Side-chain choices for a nanobody against a phage-like protein

How does a nanobody grip a surface that is part helix and part loop, with oily side chains lying beside polar groups that give up water only at a cost? That is the problem posed by this site on a phage-like protein from Gammaproteobacteria.

The target sequence, possibly one domain of the protein: MTTQSNPGRITTGANGQPVIAGPWPSYRQFRDLPERERWVLYGHAKACRAALEDQGFVMAEDYHAFVKRVTEELDV

The starting nanobody: QLQLVESGGGLVQPGGSLRLSCEASGFTVSTYSMGWYRQAPGKQRELVAYILDFGITLYADSVKGRFTISRDNAKNTVYLQMNSLRPEDTAIYYCAKLDRTSGRSRDFYWGKGTPVTVSS

Modelled complex:
């Protein structure tokens, strides 16, 4: 039957506890890309994090720590 | 209307391989960032791999060198080739779509997941 449910709404675990997302991978391997592409990757990382937060995930890495690490890794 | 259907999971011995498939309908996989996440019971949901809409691939450090994400645009399908599997890779694997091209960078969709068990 399923017209396929909207699968993007998985926000709690089996015990009703918030699902924790993390940690985010390292972006250091992309440091040699042109600056524009490094900024695009930073934007992608933030968009993915924001999307998880909007769906009710709790992020394992603090936002400040996430931004500091990813910007340092990408040199942006 | 939008649909992501994962398949290819199963039981495999350590050191073995599996290929996961994520067939998409209602949109074209090549125009979005597509990825795989995984979650074991009692663990965090973690990013495994992404393939961005401009073709760059990103991997979690724990799978780098063992897993490969790819897509077949003719079949509208994203794959995760998993080699040298370890018991720690045991999880439910979820295909994911992030829409960065529509002006809604937060449109994010999951499949229902396909279970993978790596055990002797």

All structures and binding effects described here come from a predictive model, and none from an experiment. Numbering runs sequentially along each chain and follows no antibody convention. Each step places mutations in the template, the best nanobody so far.

1. What happens when I56T shortens a CDR2 side chain resting on target F30 and L41, while R106K alters a CDR3 residue that grazes target D54? Predicted affinity is far lower, and the template stays. The model finds no reliable placement for the variant. A hydroxyl facing two hydrophobic residues is a plausible cause, though the mutations are not tested separately.

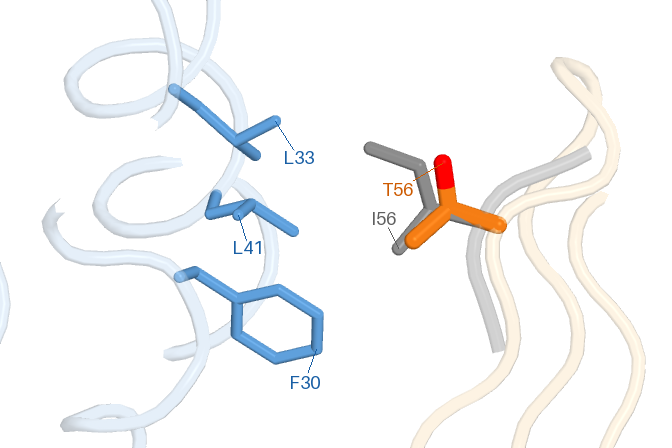
I56T laid onto the template's pose, with the old side chain gray, the new one orange, and target F30, L33 and L41 blue. Throughout, dashed lines are the polar contacts of just the one model drawn; the text counts only contacts that most of the models share.

2. What if R106Y alone replaces that arginine at the edge of target D54 with a ring? Predicted affinity is about the same, so the template is kept. The pose shifts and the tyrosine lies against target A47 and A51, a reminder that new contact need not bring a net gain.

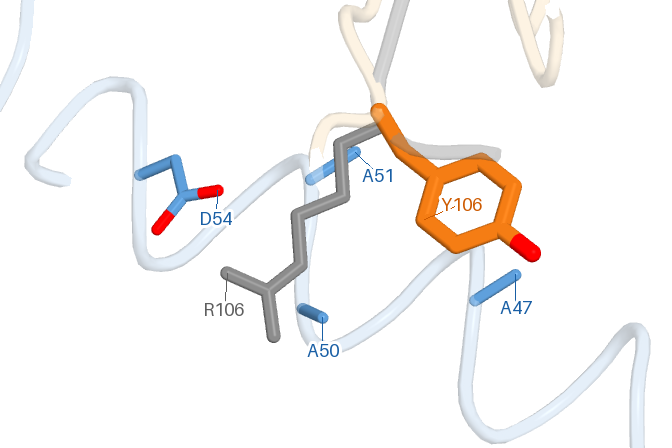
R106Y with target A47, A50, A51 and D54.

3. Binder Y59 in CDR2 only brushes target P25, so what does removing its hydroxyl with Y59F do? The predicted effect is neutral, and the mutation is not retained. Phenylalanine brushes the same proline, which suggests the hydroxyl contributes little.

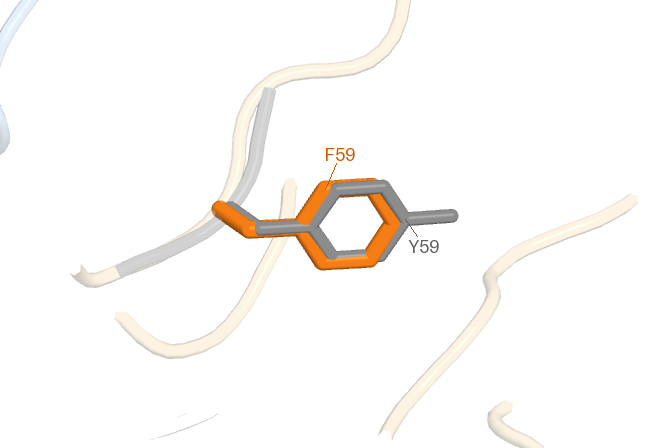
Y59F, with no target residue near enough to draw.

4. Suppose Y59W enlarges that ring while F108V shrinks a CDR3 residue that covers target A51 and L52 and hydrogen-bonds through its backbone to target Q55: what follows? The variant is far less likely to bind, by the model, and is set aside. No dependable complex emerges. Valine may be too short to cover the helix, although the bulky tryptophan could also be responsible.

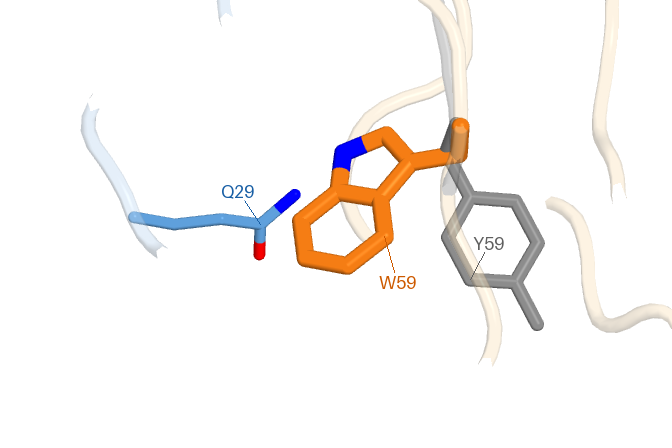
Y59W laid onto the template's pose, with target Q29.

5. Binder S33 in CDR1 hydrogen-bonds to target H44; how does S33R fare? It is predicted to diminish binding sharply, leaving the template as it is. The model cannot settle on a pose. Arginine can also donate hydrogen bonds, but its length and charge probably fit badly beside a histidine already surrounded by binder side chains.

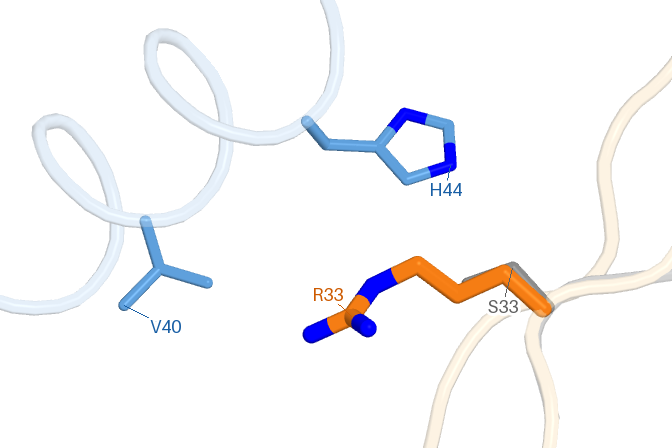
S33R laid onto the template's pose, with target V40 and H44.

6. What comes of exchanging two rings, with F54L against target V40 and F108Q against target A51 and L52? The pair is far inferior by the score and is dropped. There is no trustworthy pose to inspect. A polar amide would seem a poor partner for alanine and leucine, and step 4 also removes this ring, but both steps carry a second mutation.

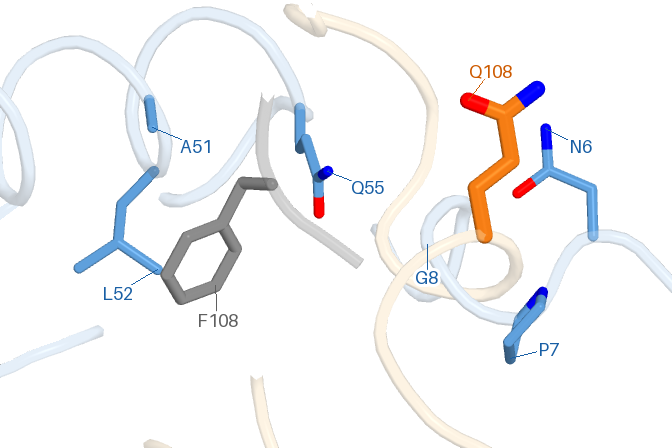
F108Q laid onto the template's pose, with target N6, P7, G8, A51, L52 and Q55.

7. What about L52F, in CDR2 against target L41 and H44, together with R106P at the fringe of target D54? Predicted affinity is far higher, and this variant becomes the template. Binder F52 keeps both partners, P106 meets target A47, and binder D107 gains a hydrogen bond to target Q55. The ring may cover the helix more fully and proline may steady CDR3, but the credit cannot be divided.

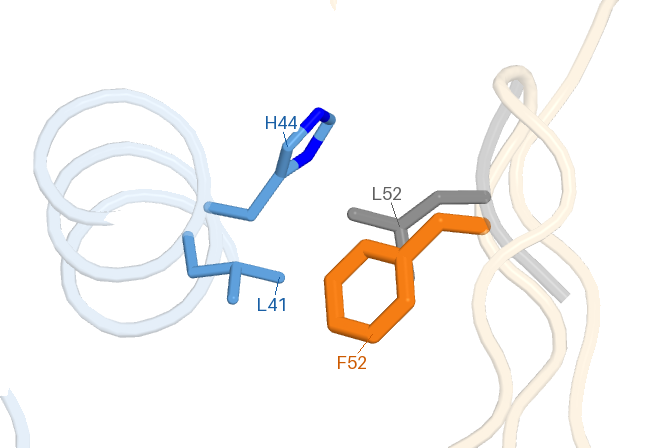
L52F with target L41 and H44.

8. Where do Y59S and L98I lead, when the tyrosine skims target P25 and Q29 and the CDR3 leucine sits on target A47 and C48? The predicted effect is negative, and neither is kept. Serine skims the same residues, while isoleucine holds only C48. Binder L47 gains contact with target W24 and binder Y50 a hydrogen bond to target H44, apparently without compensating. Isoleucine's branching near the backbone may cover the helix less well.

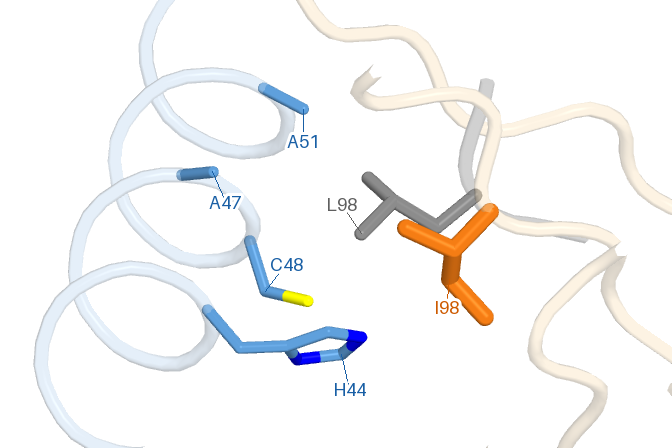
L98I with target H44, A47, C48 and A51.

9. How does the complex respond to F52S, which puts a small hydroxyl group where the ring meets target L41 and H44? Predicted affinity is much lower, so phenylalanine stays. No convincing pose remains. Since leucine and phenylalanine both support a complex, this position seems to need nonpolar bulk.

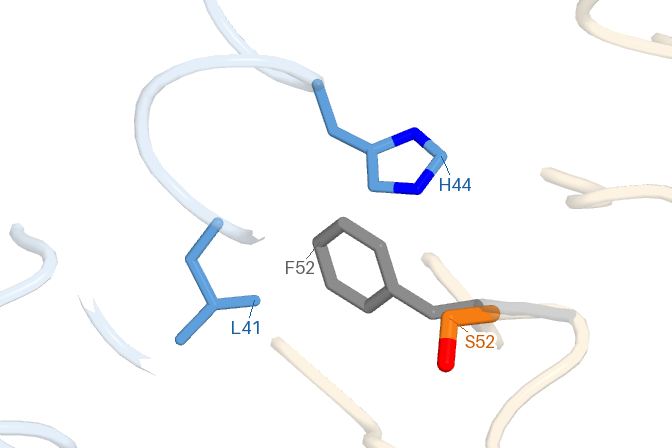
F52S laid onto the template's pose, with target L41 and H44.

10. What do P106A, next to target A47, and F108Y, over target C48, A51 and L52, do together? The variant is about level by the score, and the template is unchanged. Both positions keep their contacts, including the backbone hydrogen bond from binder 108 to target Q55. Tyrosine presumably supplies the same flat face as phenylalanine, and proline's rigidity looks dispensable.

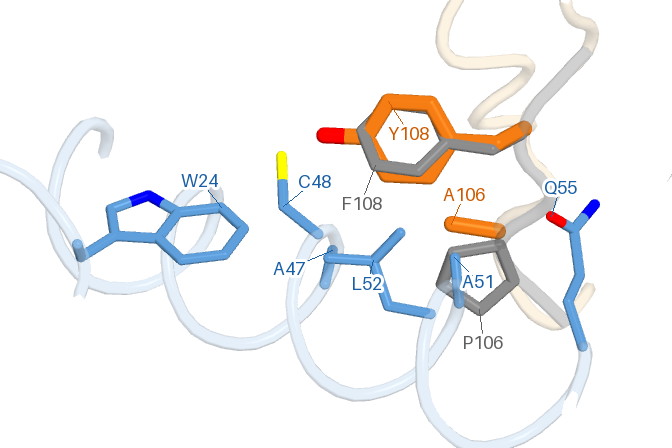
F108Y and P106A with target W24, A47, C48, A51, L52 and Q55.

11. And if P106A, by target A47, is paired instead with I56L, which reshapes the side chain on target F30? The pair is predicted to boost binding and becomes the template. Both residues keep their partners, and binder T57 gains a backbone hydrogen bond to target Q29. Leucine may let CDR2 settle closer; step 10 hints that the alanine matters less, without proving it.

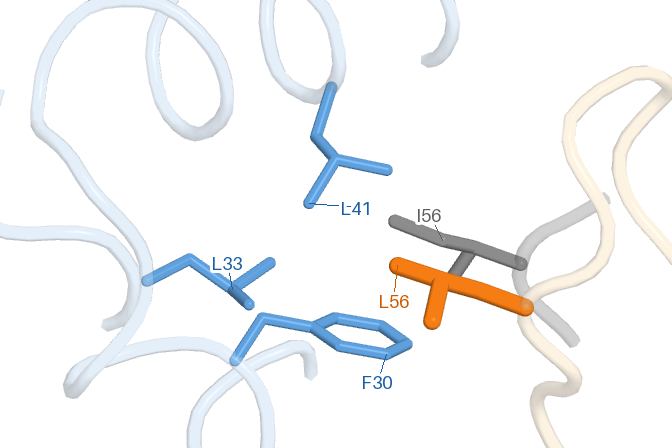
I56L with target F30, L33 and L41.

12. Binder L98 now lies against target H44 and C48, so what does L98F bring? The variant is superior by the score and takes over as the template. The ring spans target H44, A47 and C48. Meanwhile binder S33 and R100 lose their contacts with target H44, and binder A106 leaves target A47. One broad ring on this helix appears to be worth more than those scattered interactions.

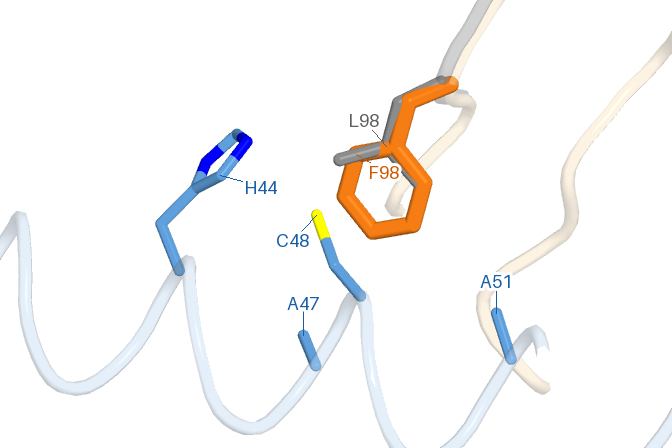
L98F with target H44, A47, C48 and A51.

13. What if F98K puts a flexible, charged chain in place of the ring on target H44, A47 and C48? The predicted effect is strongly negative, and F98 remains. The nanobody adopts a different pose, with the lysine against target Q55. The original patch probably offers too little to repay stripping water from a charge.

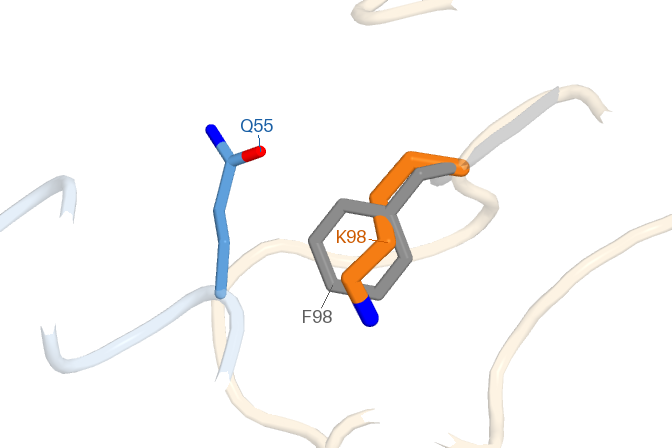
F98K, with the old binder laid onto the new pose and target Q55 drawn.

14. How does F98N fare at that same patch, combined with R100K at a CDR3 residue touching target A47? The variant is less likely to bind, by the model, and the template holds. Asparagine only grazes target H44 and C48, and lysine finds no lasting partner, although binder A106 now reaches target A47 and C48. Thinner coverage of the helix is the likely cost, perhaps partly offset by the alanine.

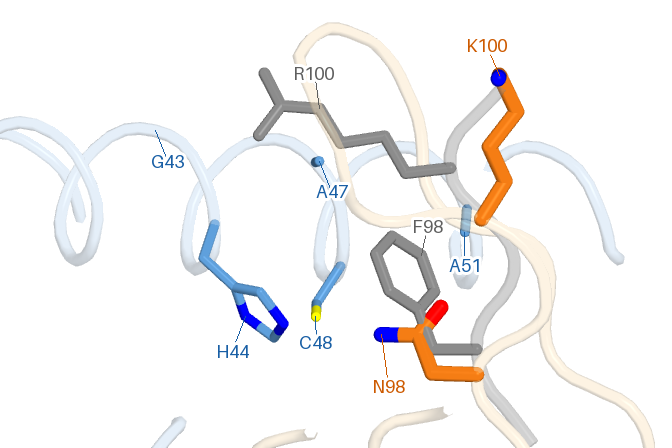
F98N and R100K with target G43, H44, A47, C48 and A51.

15. With the same two residues meeting around target A47, what do F98L and R100S give? Predicted affinity is far lower, and both are discarded. Leucine touches target H44 and C48, serine makes no stable contact, and target G8 loses both its packing with binder Y109 and its backbone hydrogen bond with binder W110. Because leucine serves in earlier templates, the size of the drop suggests that length or positive charge at binder position 100 also matters.

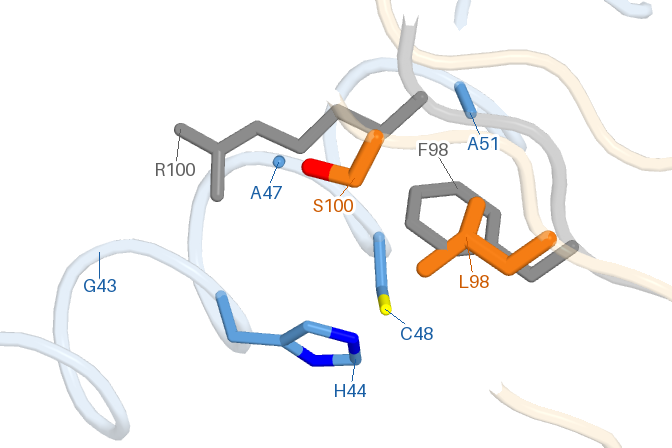
F98L and R100S with target G43, H44, A47, C48 and A51.

16. What results from lengthening two side chains, with L56M against target F30 and L41, and D107E where aspartate forms a salt bridge to target R9 and a hydrogen bond to target Q55? Predicted affinity hardly moves, and the template stands. Methionine touches target F30 and L33, and binder Y50 and L58 pick up target W24. Glutamate loses both polar links and merely skirts target A51 and Q55. Gains and losses may cancel.

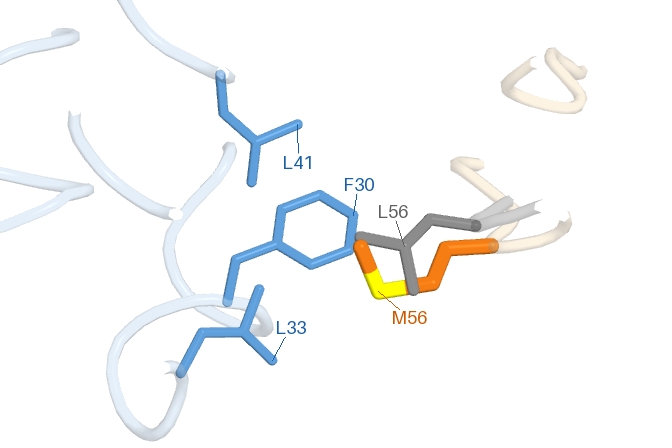
L56M with target F30, L33 and L41.

17. What happens when L56F brings a ring to target F30 and L41, while F108R replaces the ring on target C48, A51 and L52? The combination is predicted to diminish binding greatly and goes no further. The model offers no credible arrangement. Charge on that nonpolar patch is a reasonable suspect, as every variant without an aromatic residue at binder 108 fares badly, but crowding at 56 cannot be excluded.

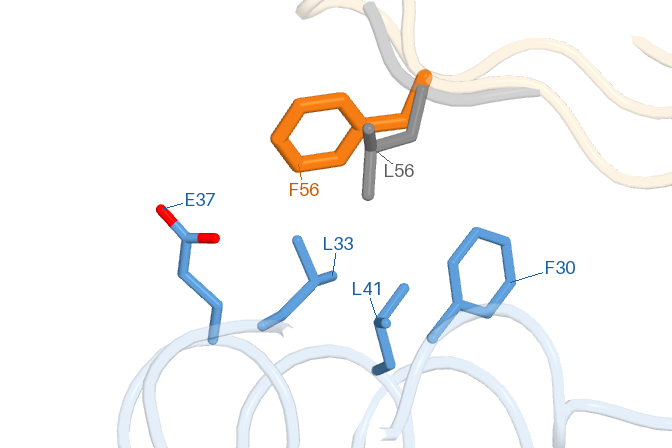
L56F laid onto the template's pose, with target F30, L33, E37 and L41.

18. Binder L58 nestles among target P25, Y27 and F30, and binder Y109 lies on target G8; what do L58K and Y109M do? The variant is much less likely to bind, by the model, and is not adopted. Its placement is too uncertain to read contacts from. Lysine among three rings probably carries a desolvation penalty, and methionine may cover the glycine less well than a flat tyrosine.

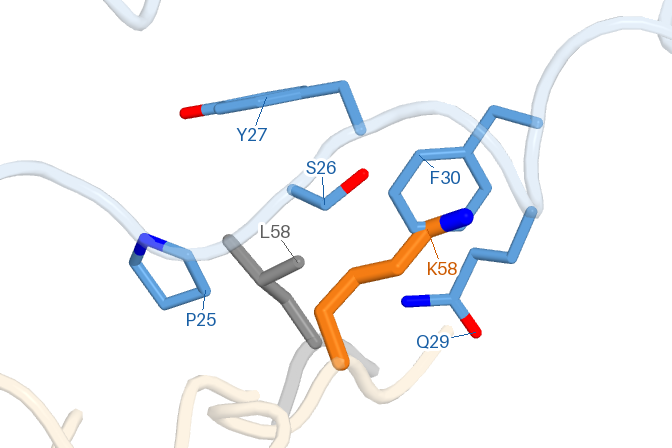
L58K laid onto the template's pose, with target P25, S26, Y27, Q29 and F30.

19. Binder S105 in CDR3 has no consistent partner on the target, so what does S105H change? The predicted effect is negligible, and the template is retained. Histidine hydrogen-bonds to target D54, while binder R45 loses its packing against target F57. A bond at the rim may do little more than replace one with water.

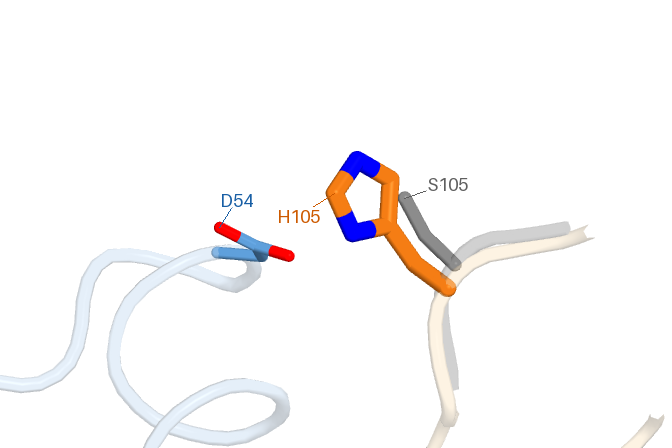
S105H with target D54.

The best design overall is the template from step 12, carrying L52F, I56L, L98F and R106A. It is far superior to the start by the score, and its interface is modelled with confidence.

Its sequence: QLQLVESGGGLVQPGGSLRLSCEASGFTVSTYSMGWYRQAPGKQRELVAYIFDFGLTLYADSVKGRFTISRDNAKNTVYLQMNSLRPEDTAIYYCAKFDRTSGRSADFYWGKGTPVTVSS

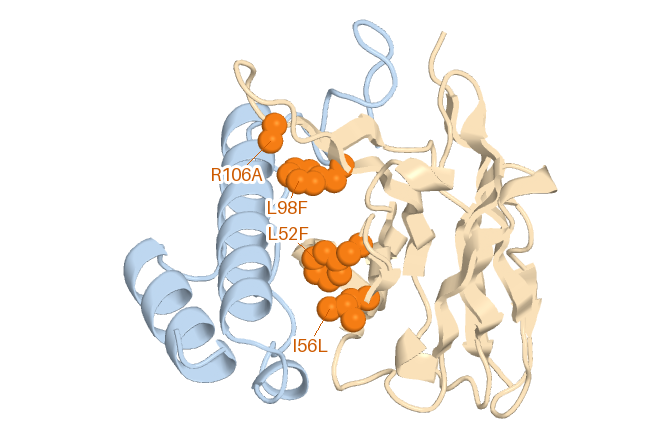
The final complex, with the target pale blue, the binder pale orange and the side chains that differ from the start as orange spheres.

What, then, does this target want? The predictions favor broad nonpolar cover for its helix: phenylalanine at binder 52 against target L41 and H44, phenylalanine at 98 across target H44, A47 and C48, and phenylalanine or tyrosine at 108 over target C48, A51 and L52. They also favor leucines at binder 56 and 58 around target F30, with methionine apparently tolerated at 56, and keeping arginine at 100.

Around this core, binder Y50 hydrogen-bonds to target H44, F54 covers target V40 and L41, and D107 pairs with target R9. The framework adds backbone hydrogen bonds from R45 to target I20 and G22 and from W110 to target G8. None of these is tested alone.

The predictions argue against serine at binder 52, lysine at 98 and arginine at 33. Less directly, since the evidence comes from paired mutations, they disfavor polar or charged replacements at 56 and 58 and loss of the ring at 108. Binder positions 105 and 106 leave more freedom, but an added contact there does not by itself raise predicted affinity.